# Side-chain replacements in a nanobody against a Methylococcus protein

The target was the putative suppressor for copper-sensitivity D from Methylococcus.

Target sequence: MAHRWRRALRWGAVVALFFAVQGVLNRDMASGPAPAIEGSFLDGSPASLDGLRGRPALVYFWASWCPICGTMEDEIGVLARDHAVITVAYQSGDAGEVARHVAERRLDWRVVPDPDGTIGAAYGIRGVPAFFVLGPDGTIHSRNVGFTPEWLLRLRLWLAAG

Starting nanobody, numbered sequentially along the chain: EVQLVESGGGLVQPGGSLTLSCAASGFTFSAYYDAWYRQAPGKKRELVAAIYGSGVIYYMDSVKGRFTISRDNAKNSVYLQMNSLRAEDTAVYYCARVIIKGKNGVSWGQGTLVTVSS

Predicted starting complex, target first:
């Protein structure tokens, strides 16, 4: 049965490579205390993580050019009604261009423009959508990139509360 | 609950002017943004102008220099001054108010018809 052992070893190697690639994609993402978010939301109110202390929070990075991010707009909107959510418009133009996109898409959640990607760089993201779940003390409890269903984000937020 | 009532629509000749008003009533919060959209028959609703709480303003290209959006917080009202009207501006105009608080973030008015015809 040497052929079955060789196939099992090959599939084990494929699975291991998949997780290693996922680990590499996430390794540069911030951990520990969440980096500060400097700037303002589109309504002029200051963007700050300090006001989120005492409860779990989601920091969500998206871009106007990101098709997967577009498919997630409704779920992020629903989540933002029940949870503390700050979103960052990663490399999506200046405040005016982001404002146009937000009004065209009729988004109803908080947005900080990040035109040069400086906030994204501080968080170590390499792509969008990207998610950081913060605990009540402002530390990062989980982080990931790619499509993430609402129920999983809710679970992570619930776990971060504990 | 926020209720929005548009007014000021009507029939106007090309080159004319109209001022649309959108009055918010009921329990009101500061808007994250207010916007005017329009929908011509057989077309999708399109964004015309938006004004954010920060004072950031957007206009669609075809109305820049002709339309002016403004807000009067004391009257809980948003205005769209439309000058140099053209036939292609004919549409039902809707105002929307977007707030972050509450379960429904977007409130819509009923629409007001603007017809530009000679």
């Amino acid at each position: 049965m040497a052929h079955r052992w060789r196939r099992a070893l090959r599939w084990g190697a494929v699975v291991a490579l998949f997780f290693a690639v996922q680990g590499v994609l996430n390794r540069d993402m911030a951990s520990g205390p969440a980096p500060a978010i400097e700037g303002s939301f589109l309504d002029g109110s200051p963007a700050s993580l300090d006001g989120l202390r005492g409860r779990p929070a989601l920091v969500y990075f998206w871009a106007s050019w990101c098709p997967i991010c577009g498919t997630m707009e409704d779920e992020i909107g629903v989540l933002a009604r029940d949870h503390a959510v700050i979103t960052v418009a990663y490399q999506s133009g200046d405040a005016g261009e982001v404002a146009r996109h937000v009004a065209e898409r009729r988004l109803d959640w908080r947005v900080v423009p990040d035109p040069d990607g400086t906030i994204g760089a501080a968080y170590g993201i390499r792509g969008v959508p990207a998610f950081f779940v913060l605990g009540p003390d402002g530390t990062i409890h989980s982080r990931n990139v790619g499509f993430t269903p609402e129920w999983l984000l809710r679970l992570r937020l619930w776990l971060a509360a504990g | 609950e926020v209720q929005l009532v548009e007014s000021g629509g009507g029939l106007v000749q090309p080159g004319g002017s109209l001022t649309l008003s959108c009055a918010a009533s009921g329990f009101t919060f500061s808007a994250y943004y207010d916007a005017w959209y329009r929908q011509a028959p057989g077309k999708k609703r399109e964004l015309v102008a938006a004004i954010y709480g920060s004072g950031v303003i957007y206009y669609m290209d075809s109305v820049k220099g002709r339309f002016t959006i403004s807000r009067d917080n004391a009257k809980n009202s948003v205005y769209l001054q439309m000058n140099s009207l053209r036939a292609e501006d004919t549409a039902v105009y809707y105002c929307a108010r977007v707030i972050i608080k509450g379960k429904n973030g977007v409130s819509w008015g009923q629409g007001t018809l603007v017809t530009v015809s000679s």

All structures and binding outcomes here were predicted by computer rather than measured.

## Design 1: Tyr32→Phe

Tyr32→Phe, in CDR1, appeared to improve predicted binding. The tyrosine had rested against target Leu42 and Asp43 and hydrogen-bonded to the backbone of target Val111. Phenylalanine gave up that bond but kept the packing and extended it to target Val102 and Asp108. In CDR3, binder Lys101 and Gly102 also gained backbone hydrogen bonds with target Asp108.

Removing the hydroxyl may have let the ring settle more snugly. This design became the current lead.

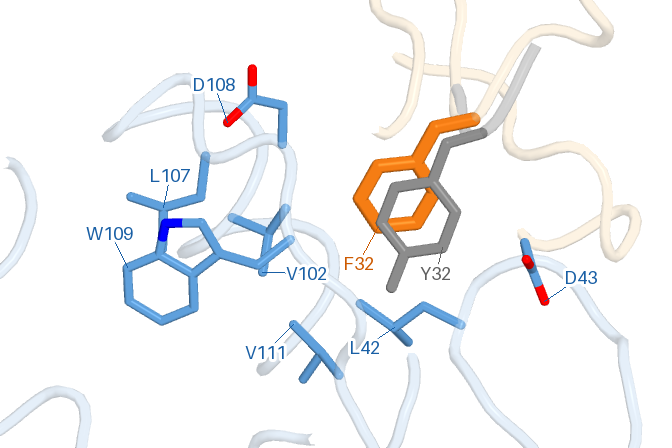
Tyr32→Phe, with the old side chain gray, the new one orange, and target residues including Leu42, Asp43, Val102 and Asp108 blue. Each close-up shows one of several predicted models, with close polar atoms joined by dashes; only those that persist from model to model count as bonds in the text.

## Design 2: Gly102→Lys

The replacement was Gly102→Lys in CDR3, and the modelled hold on the target was looser. Glycine's backbone bond with target Asp108 disappeared, and lysine only grazed that residue and target Arg81. Binder Phe32 lost most of its packing while other residues gained some, so the contacts offered no single cause. Gly102 stayed in the current lead.

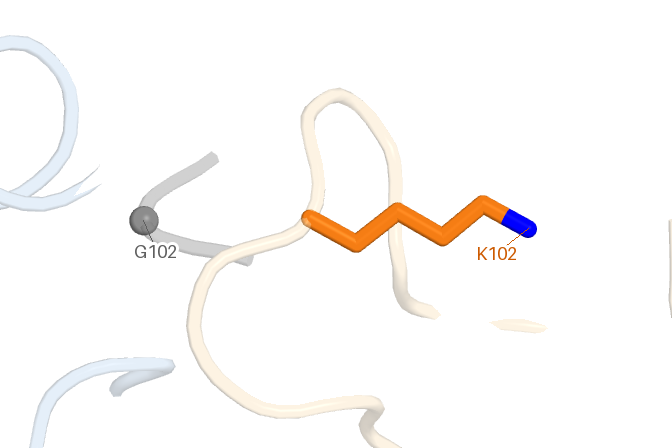
Gly102→Lys, with the old binder superimposed on the new pose and no target residue near enough to show.

## Design 3: Ser54→Thr

With Ser54→Thr in CDR2, binding was expected to fall far below that of the current lead. Serine had hydrogen-bonded to the backbone of target Leu42 and made a main-chain bond with target Asp43. The variant could not be placed reliably on the target. Threonine's extra methyl group may have crowded this close approach between backbones.

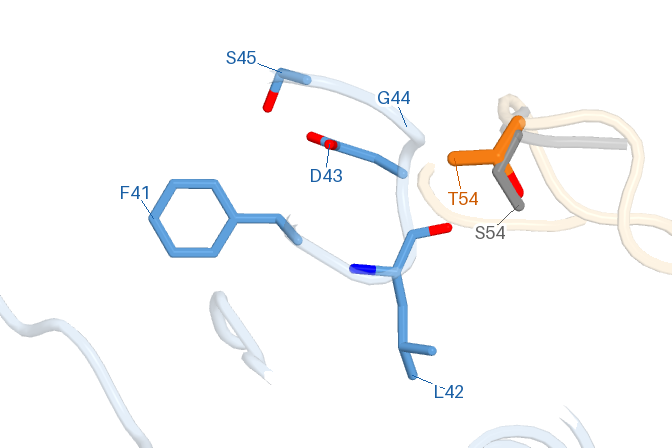
Ser54→Thr overlaid on the earlier pose, beside target Phe41 through Ser45.

## Design 4: Tyr33→Lys/Lys101→Leu

Predicted affinity after Tyr33→Lys/Lys101→Leu turned out much lower. In CDR1, Tyr33 had lain against target Val102 and Ala103 and hydrogen-bonded to the backbones of target Val102 and Leu107. In CDR3, Lys101 had made a backbone bond with target Asp108.

No dependable binding geometry emerged. A flexible, charged lysine was probably a poor substitute for the ring, but either replacement could have contributed.

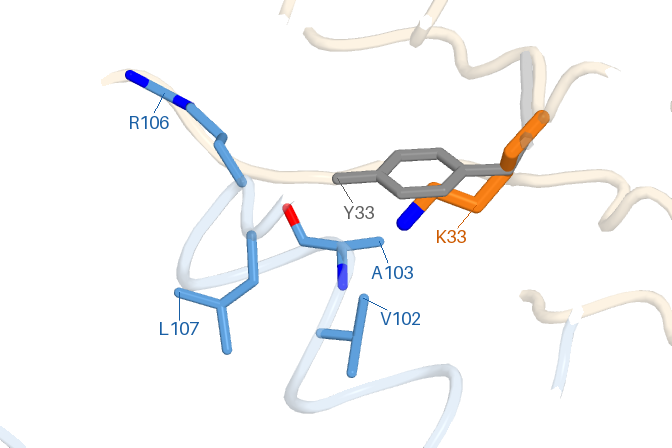
Tyr33→Lys overlaid on the earlier pose, with target Val102, Ala103, Arg106 and Leu107.

## Design 5: Tyr58→Glu

In this binder, Tyr58→Glu sharply reduced computed binding. The CDR2 tyrosine had both packed against target Arg100 and hydrogen-bonded to it, whereas the variant's position was uncertain. Although glutamate can pair with arginine, opposite charge apparently could not make up for a broad aromatic surface.

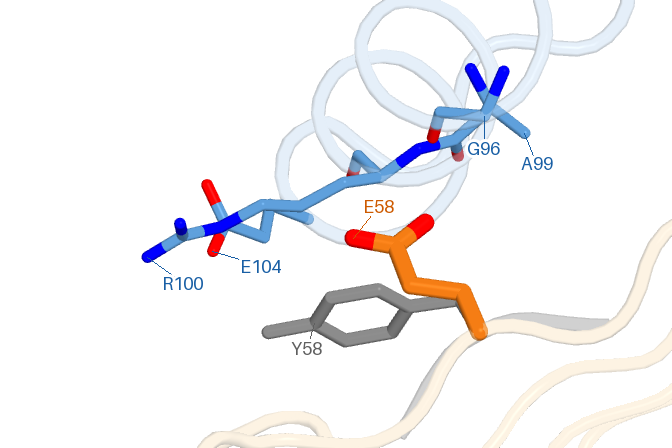
Tyr58→Glu overlaid on the earlier pose, near target Gly96, Ala99, Arg100 and Glu104.

## Design 6: Lys101→Asn

Lys101→Asn on the binder moved predicted binding up from the current lead. Asparagine preserved the backbone bond with target Asp108 and added packing against target Ala80. Next door, binder Gly102 traded its bond with target Asp108 for one with target Arg81.

A shorter, neutral side chain may have fitted better near that arginine. The replacement was carried forward.

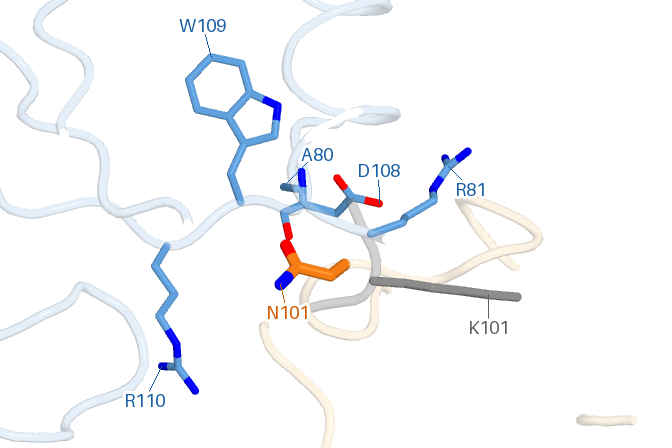
Lys101→Asn among target Ala80, Arg81, Asp108, Trp109 and Arg110.

## Design 7: Gly53→Glu

Gly53→Glu, in CDR2, appeared to impair modelled binding severely. Glycine had only brushed target Asp43, and the variant found no convincing placement. Added bulk, a strained loop or repulsion from the aspartate could each have been responsible.

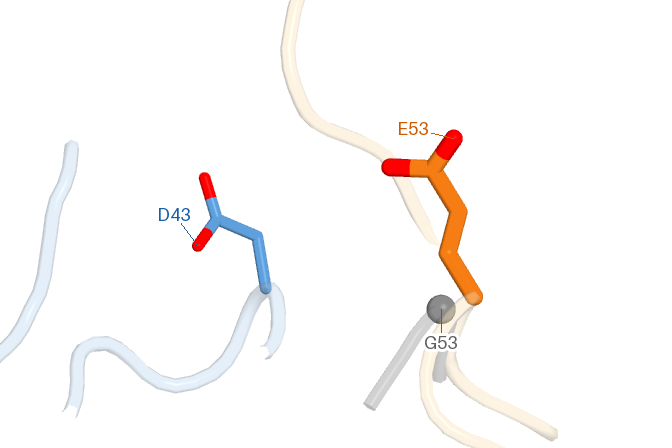
Gly53→Glu overlaid on the earlier pose, next to target Asp43.

## Design 8: Tyr52→Ser

The replacement was Tyr52→Ser in CDR2, and the predicted grip was far looser. Tyrosine had covered target Leu42, Ala99 and Val102 and hydrogen-bonded to the target helix backbone at Ala99 and Ala103. With serine, the complex could not be modelled with confidence. Serine still offered a hydroxyl but was probably too small to cover this hydrophobic patch.

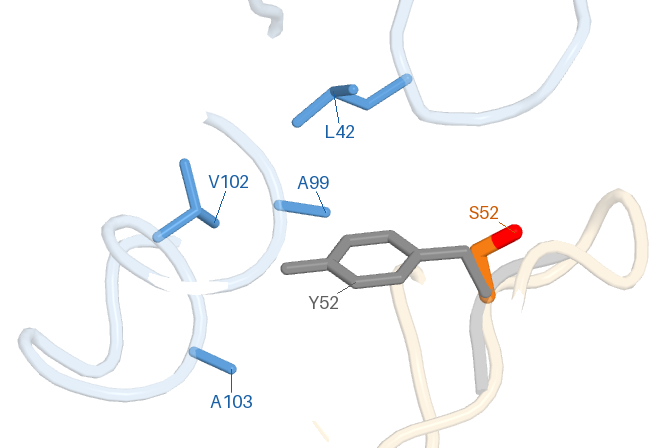
Tyr52→Ser overlaid on the earlier pose, facing target Leu42, Ala99, Val102 and Ala103.

## Design 9: Gly53→Tyr

For the Gly53→Tyr variant, binding was expected to drop steeply relative to the current lead. Tyrosine, like glycine, hardly reached target Asp43, so the contacts did not explain the loss. Since an acidic and an aromatic residue both fared badly, CDR2 may have needed glycine's small size or backbone freedom.

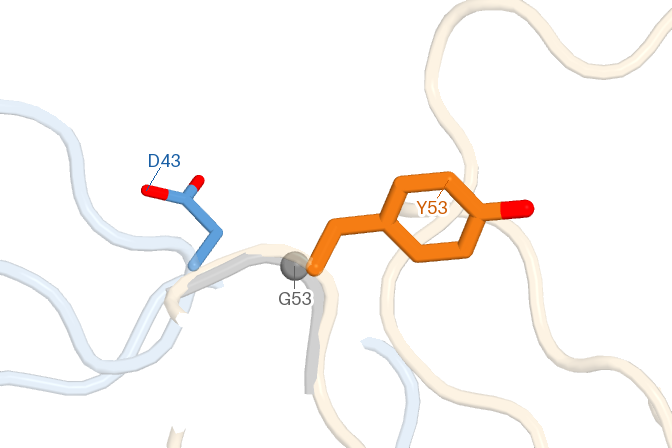
Gly53→Tyr beside target Asp43.

## Design 10: Phe32→Tyr/Asn101→Gly

Computed affinity following Phe32→Tyr/Asn101→Gly came out far lower. Phenylalanine had touched target Leu42, Asp43, Val102 and Asp108, while the restored tyrosine made no consistent contact. Glycine kept the backbone bond with target Asp108 but lost asparagine's contact with target Ala80. Both positions shed packing, and their effects could not be separated.

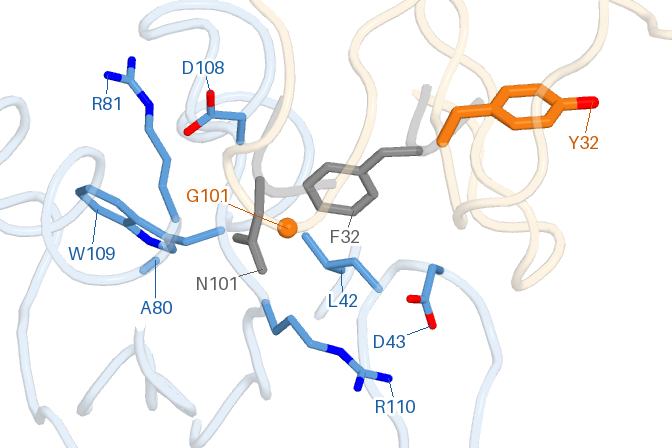
Phe32→Tyr/Asn101→Gly, with target residues including Leu42, Asp43, Ala80 and Asp108.

## Design 11: Gly102→Arg

In this binder, Gly102→Arg boosted predicted binding. Glycine's backbone bond to target Arg81 was lost, and arginine merely skimmed target Arg81 and Asp108. Elsewhere, binder Ala31 met target Asp43, binder Leu47 met target Arg100, and binder Ser54 gained a backbone bond with target Leu42.

Binder Phe32 lost the same packing as it had with lysine at 102, although that design had lacked Asn101. The contacts did not account for the opposite outcomes. The arginine variant became the current lead.

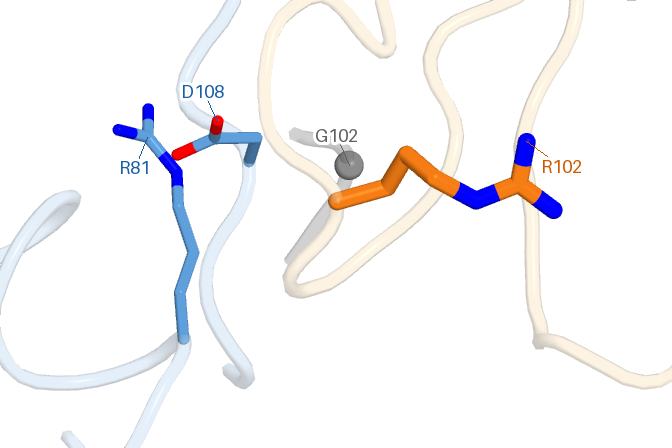
Gly102→Arg near target Arg81 and Asp108.

## Design 12: Ala31→Arg/Tyr52→Phe

Ala31→Arg/Tyr52→Phe took modelled binding above that of the current lead. In CDR1, alanine had simply touched target Asp43. Arginine formed a salt bridge with it and also lay against target Arg110, despite their like charges. Phe52 lost the tyrosine's hydrogen bonds but still covered target Leu42, Ala99 and Val102.

The hydroxyl at 52 therefore seemed dispensable here, though neither replacement could be credited alone. Both were carried forward.

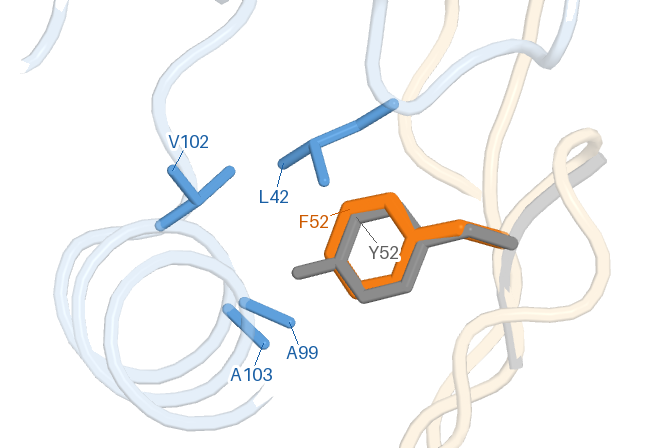
Tyr52→Phe against target Leu42, Ala99, Val102 and Ala103.

## Design 13: Tyr33→Leu

Tyr33→Leu appeared to weaken predicted binding greatly. Leucine scarcely reached target Val102, giving up tyrosine's packing and its hydrogen bonds to the backbones of target Val102 and Leu107. Hydrophobicity alone seemed insufficient, and the site probably needed the ring's reach, its hydroxyl or both.

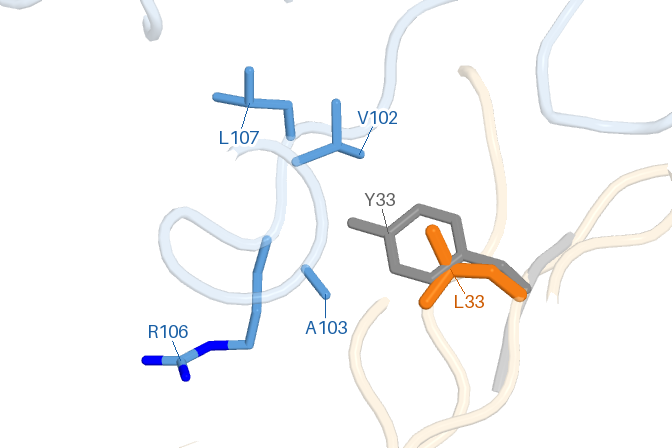
Tyr33→Leu with target Val102, Ala103, Arg106 and Leu107.

## Design 14: Ile100→Trp

The replacement was Ile100→Trp in CDR3, and the computed hold was looser. Isoleucine had rested on target Asp108 and Trp109. Tryptophan kept those contacts and spread to target Leu42, Asp43 and Val102, while binder Arg31 lost its packing with target Arg110. The large ring may have crowded its neighbours, outweighing the added contact.

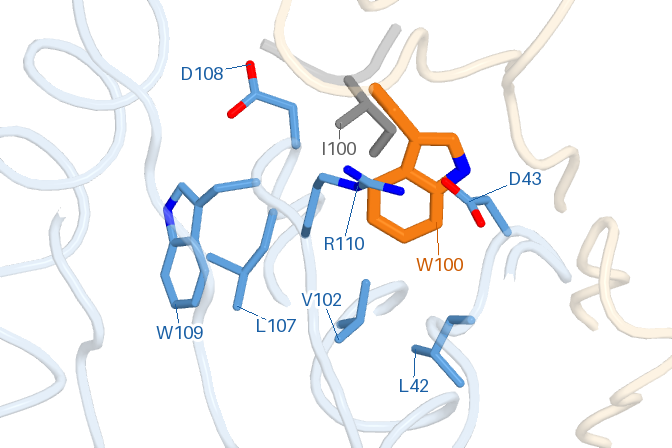
Ile100→Trp amid target residues including Leu42, Asp43, Val102, Asp108 and Trp109.

## Design 15: Phe52→Trp

With Phe52→Trp, binding was expected to decrease relative to the current lead. Tryptophan retained phenylalanine's contacts and added target Asp43. However, binder Ser54 lost its packing and main-chain bond with target Leu42, and binder Val56 parted from target Ala95. The bigger ring plausibly nudged the rest of CDR2 away.

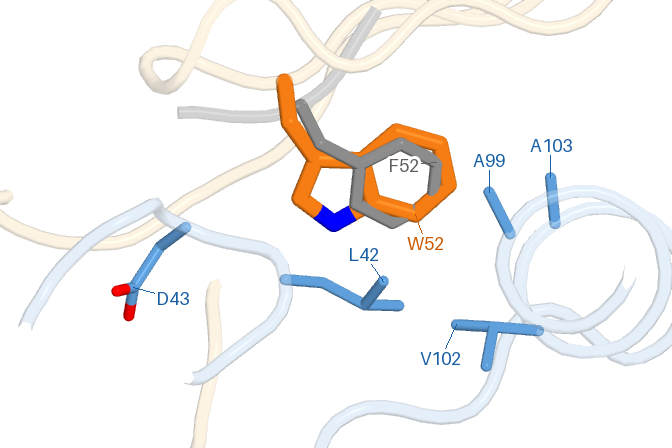
Phe52→Trp beside target Leu42, Asp43, Ala99, Val102 and Ala103.

## What the predictions favored

Design 12 was the best overall, with a confidently modelled interface and far better predicted binding than the start. It carried Ala31→Arg/Tyr32→Phe/Tyr52→Phe/Lys101→Asn/Gly102→Arg.

Final sequence: EVQLVESGGGLVQPGGSLTLSCAASGFTFSRFYDAWYRQAPGKKRELVAAIFGSGVIYYMDSVKGRFTISRDNAKNSVYLQMNSLRAEDTAVYYCARVIINRKNGVSWGQGTLVTVSS

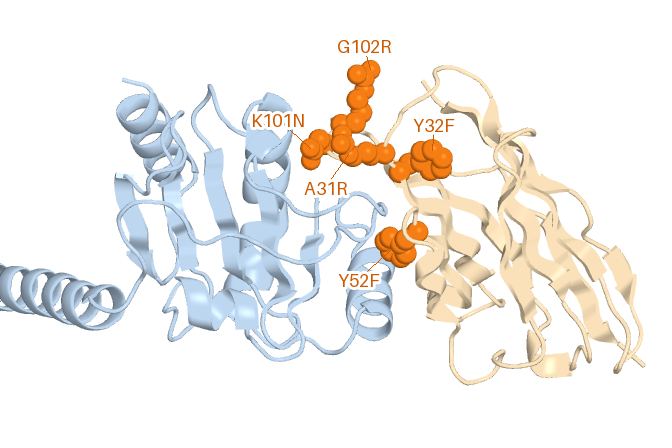
The final complex, with the target pale blue, the binder pale orange and side chains that differ from the start as orange spheres.

The predictions favored single aromatic rings along the target helix spanning Ala99 to Ala103. Binder Tyr33 supplied packing and hydrogen bonds to the target backbone, Phe52 covered the hydrophobic patch, and Tyr58 lay against target Arg100. Framework residues Tyr37, Leu47 and Trp108 extended the interface but were never varied.

Against the target loop at Leu42 and Asp43, the preference was for the binder's small Gly53 and Ser54. Binder Arg31 added a salt bridge there, though it was tested only alongside Phe52. Near target Asp108, the moderately sized Ile100 and neutral Asn101 suited CDR3. Binder Phe32 and Arg102 were also favored when introduced, although neither made substantial contact in the final model.

The predictions argued against replacing the binder's rings at 33, 52 and 58 with non-aromatic residues, enlarging 53 or 54, and putting tryptophan at 52 or 100, where touching more of the target came with weaker computed binding.